# Nanobody mutants against a Bacillaceae SCP2 domain-containing protein

The target is an SCP2 domain-containing protein from Bacillaceae.

Target sequence, possibly one domain of the protein: MQQMFAQLVNNLNTNHVIKPLLRREAFILELDCEGKTFYLELKNGVFSVLTTTEDKNICLKGERCVLQDVLLGKVLLRHAKKKRTVEVHSSLRKLLLLESILHLVNVNEPAICKQCS

Starting nanobody, numbered sequentially along the chain: EVQLVESGGGLVQPGGSLRLSCAASGFTFSKDFMSWVRQAPGKGLEWIGRIDTFGDTNYNPSLKSLVTISRDNSKNTLYLQMNSLRAEDTATYYCARVHYYIVYQGHEHIQADYWGQGTTVTVSS

Predicted starting complex, target first:
């Protein structure tokens, strides 16, 4: 989980294609992976991993493998929500923004992870 | 109040091994990322590595073959195993709680919010 997460954060921070999507955006994403939480913050065009926060805008809850597939762009976030394999708490605008970011970063700089299969 | 207390430092001969411990209190240890950092005399801080809530680790590439970080959430304890120690591993070793980290251009930048007092390891004949 951590190696995939670090690679994703690196791709998010170095990908020039997504930069226009990030302008004037700020959010905190909570990932609840089987009772363990991770926080990803977008602020001032930079993604960072937070260990704790009381402020969150997007909450995703699910099993490790399903959350990894969503983060790696293998499954669209809206599809996972519709199938109820990921519990999603977000405004529609933030949901679509996150889905677009994950799609674009993974098309151009895919993270390679084989830990779930 | 958050407390981190390192122990297990001391004098060790070159080629030896040592295990450091960090006792944590004042927070929910099992829900936080932890790290080890060292500072050699007259040098800056050097990140050794971090460990997440699942026990997965990420190490400084220059130290990866020499160190192992582990945790025991039932004992609220973080561990650093060091092997094949050399004189240049002489340093004060700190346990730290990770506040956040950023990865950019393949480099990890870790920020800690709480630090222990440190435990000193001296590698000398």

All structures and binding effects described here are computed predictions, and none has been measured.

## E to F at position 108

Changing E to F at position 108, in CDR3, ranks worse than the starting nanobody. E108 only grazes target A6, yet with phenylalanine there the binder can no longer be placed reliably on the target. So faint a contact does not explain the result, though trading a charge for a large hydrophobic ring may disturb the loop. The starting nanobody remains the template, the best design so far and the base for the next mutant.

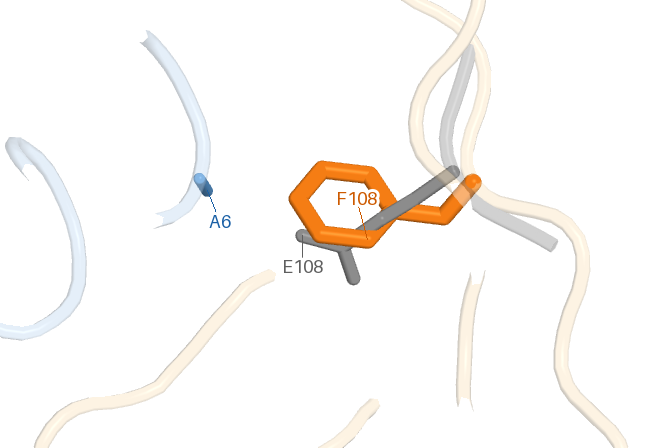
E to F at position 108 beside target A6, with the old side chain in gray, the new one in orange and the target in blue. Each close-up shows one of several predicted models, with close polar atoms joined by dashes; only those that persist from model to model count as bonds in the text.

## Y to L at position 104

The mutant with Y to L at position 104 ranks worse, and the template stays as it is. Y104, in CDR3, rests against the target's helical residues N13 and T14, whereas the leucine mutant has no dependable binding pose. A branched, purely hydrophobic side chain may be a poor partner for these polar residues.

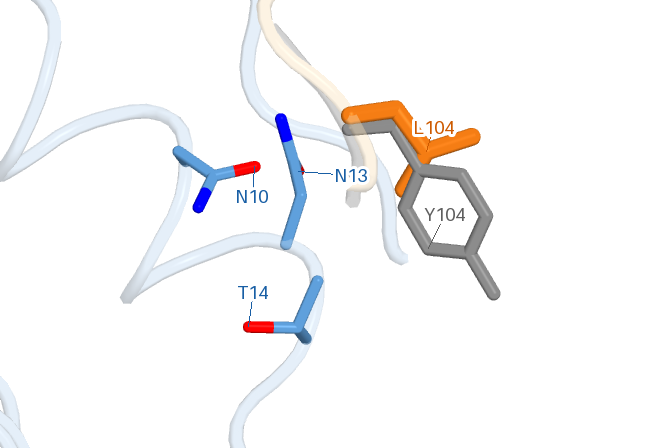
Y to L at position 104, with target N10, N13 and T14.

## Y to R at position 100, Y to F at position 101 and V to I at position 103

Together, Y to R at position 100, Y to F at position 101 and V to I at position 103 rank better, and this CDR3 mutant becomes the template. Y100 lies against target L50. R100 keeps that contact, reaches target S48 and forms a salt bridge with target E41. Arginine plausibly suits this spot because its long stem can lie across the strand while its charged tip meets the acid.

The other mutations preserve their contacts. F101, like the tyrosine, touches target V49 and pairs with it through a backbone hydrogen bond. I103, one carbon larger than valine, still sits against target A6, V9 and N10, with its backbone bonded to target N13.

Elsewhere, binder D56 gains a salt bridge with target K36, binder F33 leaves target F38, and target Q2 loses its packing with binder R50 and its bond to the backbone of binder D52. The bridge to E41 is an attractive explanation, but no single mutation can take the credit.

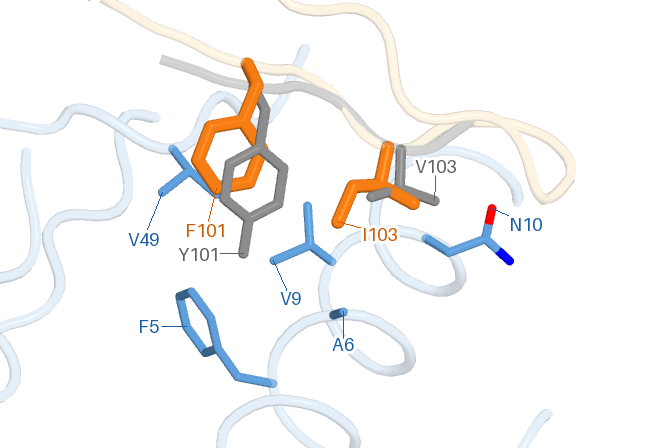
V to I at position 103 and Y to F at position 101, with target F5, A6, V9, N10 and V49.

## T to Y at position 57, F to L at position 101 and Y to S at position 104

Combining T to Y at position 57, F to L at position 101 and Y to S at position 104 ranks worse, so none is carried forward. In CDR2, T57 brushes target Q2, while Y57 finds no lasting partner. L101 keeps the backbone pairing with target V49 but loses the packing that the ring supplies. S104 only skims target N10, N13 and T14.

Binder D56 also loses its salt bridge with target K36, and binder V98 and H99 loosen their hold on target T51. New contacts from binder F33, D52 and F54 apparently do not compensate. Thinner packing along CDR3 is a possible cause, although this mutant cannot separate the three effects.

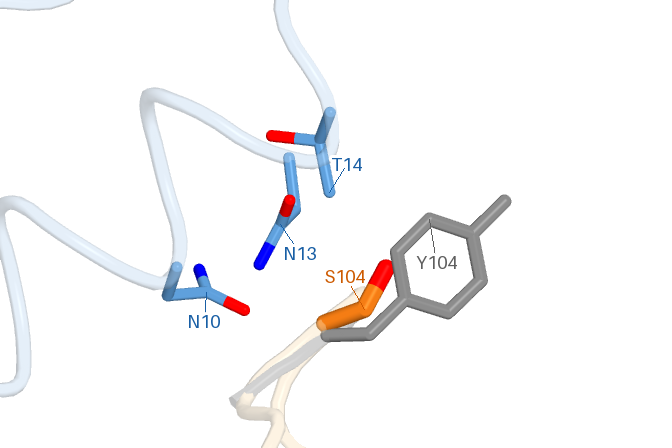
Y to S at position 104, with target N10, N13 and T14.

## G to H at position 106

With G to H at position 106, the design ranks far worse and is set aside. G106, in CDR3, hydrogen-bonds through its backbone to target N10, and the histidine mutant yields no trustworthy complex. Glycine can adopt backbone angles and fit spaces that other residues cannot, and either property may be what lets the loop approach the helix.

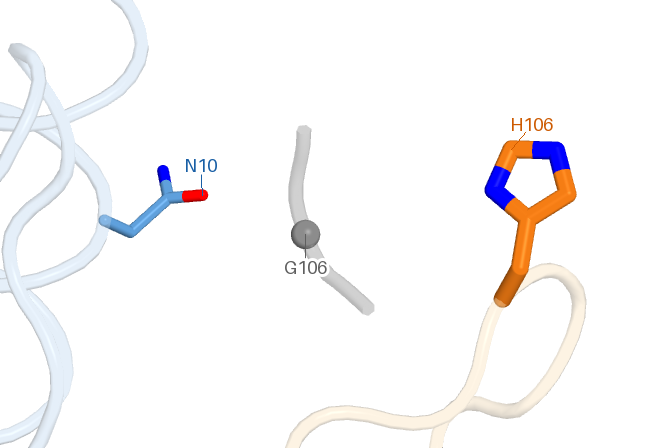
G to H at position 106 near target N10, with the mutant laid onto the template's pose.

## H to Q at position 99, Q to Y at position 105 and G to L at position 106

A mutant carrying H to Q at position 99, Q to Y at position 105 and G to L at position 106 ranks far worse, leaving the template unchanged. The original residues all work through their backbones: H99 bonds to target T51, and Q105 and G106 to target N10. After the mutations, the binder's placement is too uncertain to assign contacts. Losing the glycine could be enough, given the result with histidine, but the other mutations may contribute.

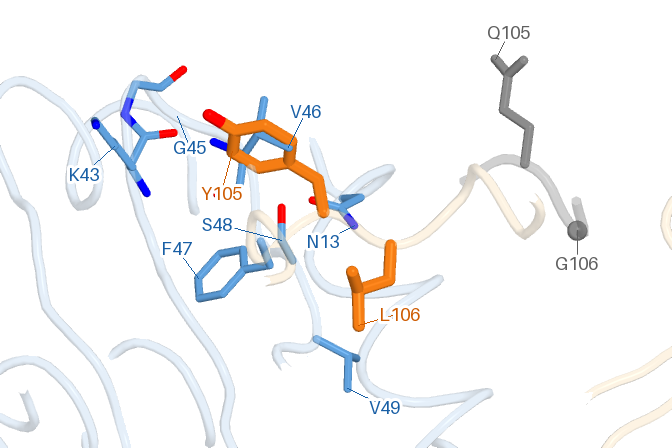
Q to Y at position 105 and G to L at position 106, laid onto the template's pose, with target N13 and K43 through V49.

## F to Y at position 54

Mutating F to Y at position 54, in CDR2, ranks better and gives the new template. F54 leans on target G35 and K36. Y54 stays against K36 and adds a hydrogen bond to the backbone of target T37, while binder V98 slips away from target T51. The hydroxyl is the only chemical difference, so the gain probably comes from giving a ring that already fits a polar anchor on the strand.

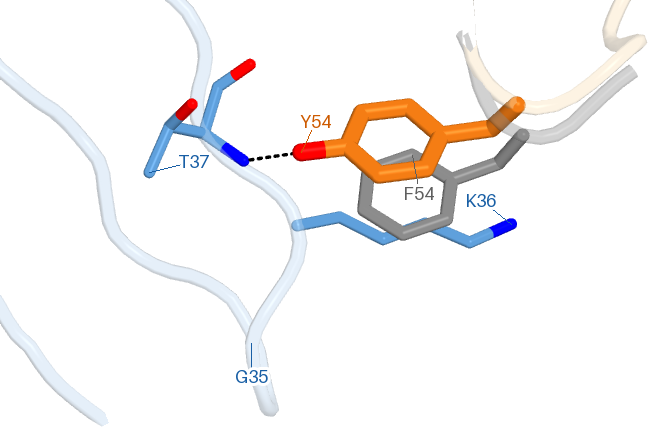
F to Y at position 54, with target G35, K36 and T37.

## H to K at position 99

H to K at position 99 ranks better, and the lysine joins the template. This CDR3 residue makes the same backbone hydrogen bonds to target T51 before and after, and the new charge finds no salt-bridge partner. Binder D56 gains packing against target Q2, while binder R100 loses it against target S48. These small shifts do not clearly account for the improvement.

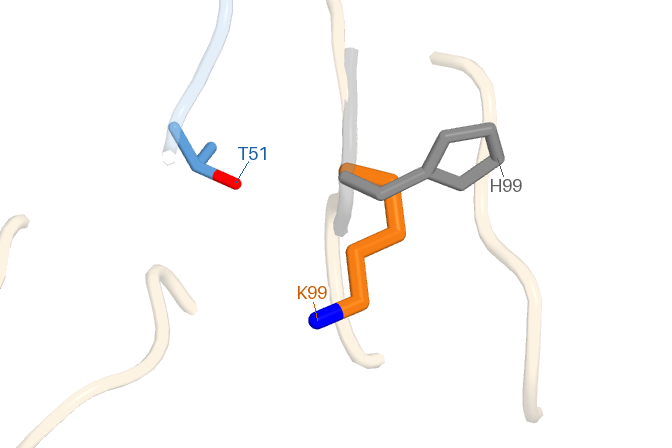
H to K at position 99, with target T51.

## G to E at position 106

The design ranks far worse with G to E at position 106, so the glycine stays. In the template its backbone bonds to target N10, but the glutamate mutant has no convincing pose. Histidine and glutamate differ greatly in chemistry and fare alike, as does the combination containing leucine. The likely problem is therefore having any side chain here.

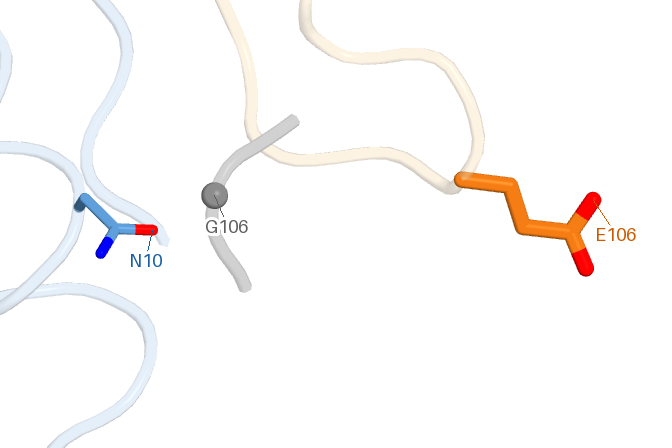
G to E at position 106 near target N10, with the mutant superimposed on the template's pose.

## Y to S at position 104

On its own, Y to S at position 104 ranks about the same, and the template keeps its tyrosine. The ring's packing against target N13 and T14 gives way to glancing contact with target N10, N13 and T14, so that packing seems dispensable. Serine may be tolerated where leucine is not because it is small and polar.

The result also points toward position 57 or 101 as the trouble in the earlier combination containing S104, although the template has changed since then.

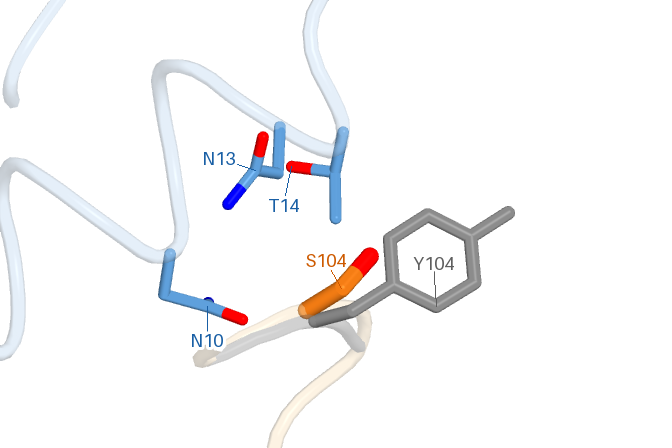
Y to S at position 104, shown with target N10, N13 and T14.

## F to Y at position 101

Changing F to Y at position 101, which restores the starting residue, ranks better and is carried forward. Both rings lie against target V49, and both residues pair with its backbone. Binder F33, in CDR1, gains packing against target V49 and L50, while binder D56 loses its salt bridge with target K36 and binder K99 loses part of its hydrogen bonding to target T51.

The hydroxyl has no evident target partner, so its benefit may be indirect, perhaps through the way CDR1 settles on the strand. The earlier gain that includes F101 may thus owe more to R100, I103 or both.

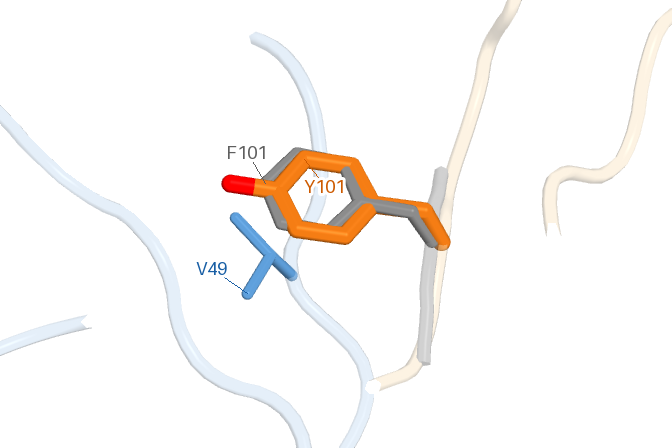
F to Y at position 101, with target V49.

## R to N at position 100, Y to V at position 101 and I to F at position 103

Introduced together, R to N at position 100, Y to V at position 101 and I to F at position 103 rank far worse and are dropped. In the template, these residues supply the salt bridge to target E41 and packing against both the target strand, at V49 and L50, and the target helix, at A6 and N10. The mutant cannot be positioned with confidence. Asparagine is short and uncharged, valine lacks the ring, and phenylalanine may crowd the helix, so any of them could be responsible.

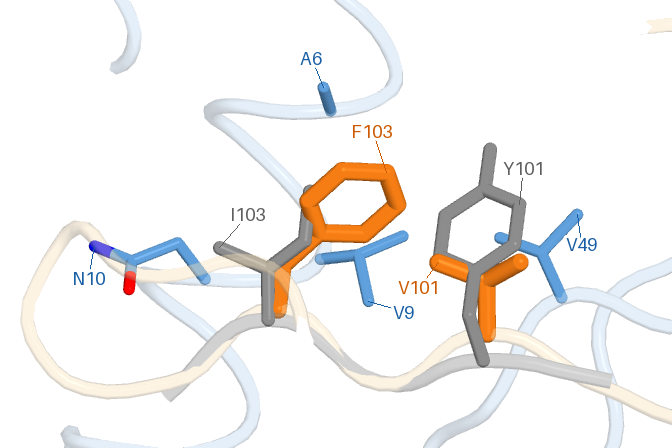
I to F at position 103 and Y to V at position 101, with target A6, V9, N10 and V49.

## I to T at position 103

The single mutation I to T at position 103 ranks far worse, and isoleucine is retained. I103 nestles against target A6 and N10 while its backbone bonds to target N13. With threonine, no reliable binding arrangement emerges. Threonine is close in shape to valine, which supports this contact in the starting nanobody, but has a hydroxyl in place of a methyl. That comparison suggests the site needs hydrophobic character, and that shape alone is insufficient.

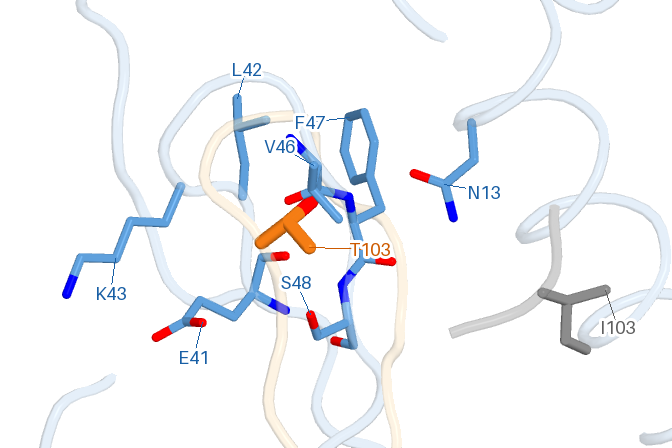
I to T at position 103, laid onto the template's pose, with target N13, E41, L42, K43, V46, F47 and S48.

## Y to L at position 104 on the current template

On this template, Y to L at position 104 again ranks worse and is not kept. This time the contacts can be read: Y104 covers target N13 and T14, whereas L104 reaches only N13. Lost packing is unlikely to be the whole reason, since serine gives up more without a penalty. A better reading is that this polar patch accepts hydroxyl-bearing residues more readily than a branched hydrocarbon.

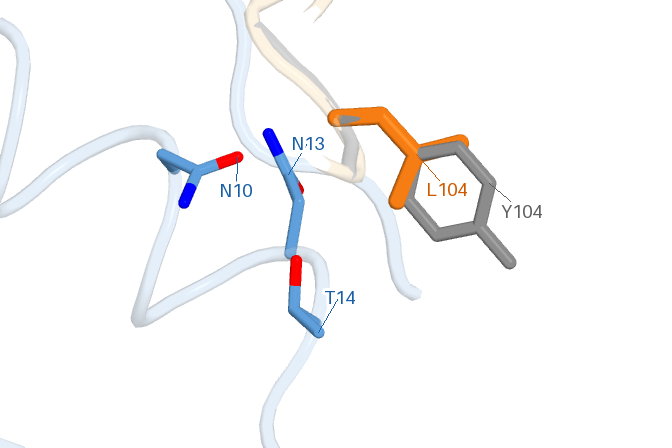
Y to L at position 104, shown with target N10, N13 and T14.

## K to R at position 31

The ranking is essentially unchanged by K to R at position 31, and the template keeps lysine. Either residue at this CDR1 position makes only fleeting contact with target T51. A mutation that preserves charge at the rim of the interface probably has little to gain or lose.

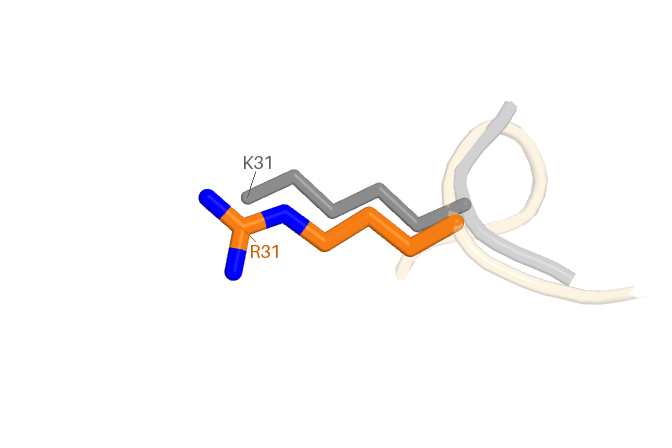
K to R at position 31, with no target residue near enough to be drawn.

## Y to V at position 54

Y to V at position 54 ranks worse, so the tyrosine stays. Y54 lies along target K36 and hydrogen-bonds to target T37, including its backbone, while V54 makes no persistent target contact. Binder F33 also loses target V49 and L50, and binder D56 loses target Q2.

Binder D52 and D56 gain salt bridges with target K36, and binder K99 regains a backbone bond to target T51, but the mutant still falls behind. Valine seems too short to reach the strand, and nearby charge pairs appear to be no substitute for the ring and its hydroxyl.

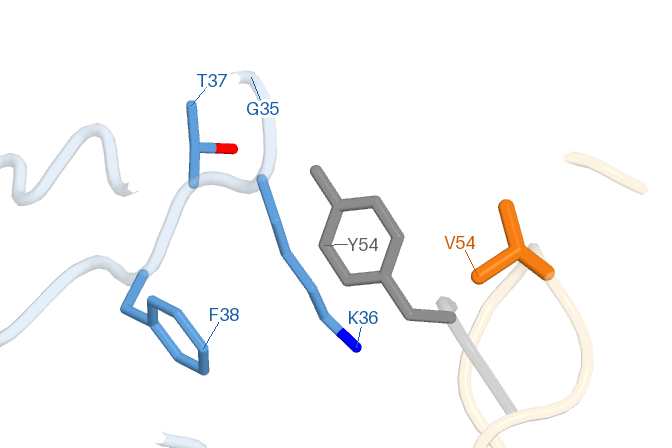
Y to V at position 54, with target G35, K36, T37 and F38.

## The best design and what the predictions favor

The best design is the template that results from F to Y at position 101. It ranks far better than the starting nanobody, and its interface is predicted with confidence. Relative to the start, it carries F to Y at position 54, H to K at position 99, Y to R at position 100 and V to I at position 103.

Final sequence: EVQLVESGGGLVQPGGSLRLSCAASGFTFSKDFMSWVRQAPGKGLEWIGRIDTYGDTNYNPSLKSLVTISRDNSKNTLYLQMNSLRAEDTATYYCARVKRYIIYQGHEHIQADYWGQGTTVTVSS

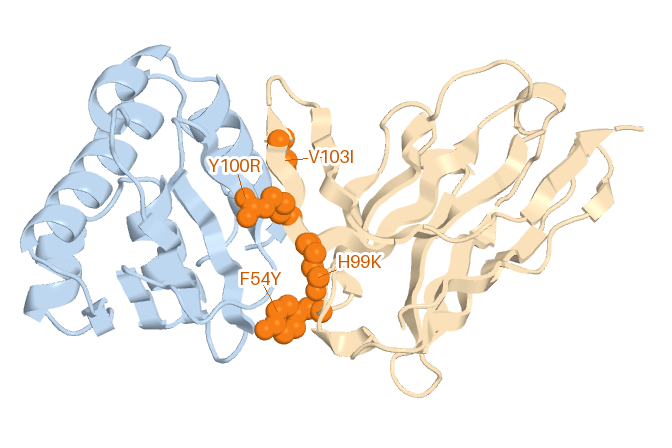
The whole final complex, with the target in pale blue, the binder in pale orange and the side chains that differ from the start as orange spheres.

The predictions favor a CDR3 that engages both a strand and a helix of the target. On the strand side, binder K99 and Y101 pair with the backbones of target T51 and V49, supported by packing from binder F33 and I102. Lysine is preferred to histidine at position 99, and tyrosine to phenylalanine at position 101. Arginine at position 100 offers a long, positive side chain to target E41, though its benefit is never tested alone.

Against the helix, the predictions favor a branched hydrophobic residue at binder position 103, tyrosine or serine at 104, and glycine at 106. The backbones of binder I103, Q105 and G106 supply hydrogen bonds to the patch formed by target N10, N13 and T14. In CDR2, tyrosine at position 54 is preferred, combining packing against target K36 with hydrogen bonding to target T37.

For predicted binding, the main things to avoid are replacing binder G106, putting a polar residue such as threonine at position 103, and the combination of N100, V101 and F103. Leucine at 104, valine at 54 and phenylalanine at 108 carry smaller but clear penalties.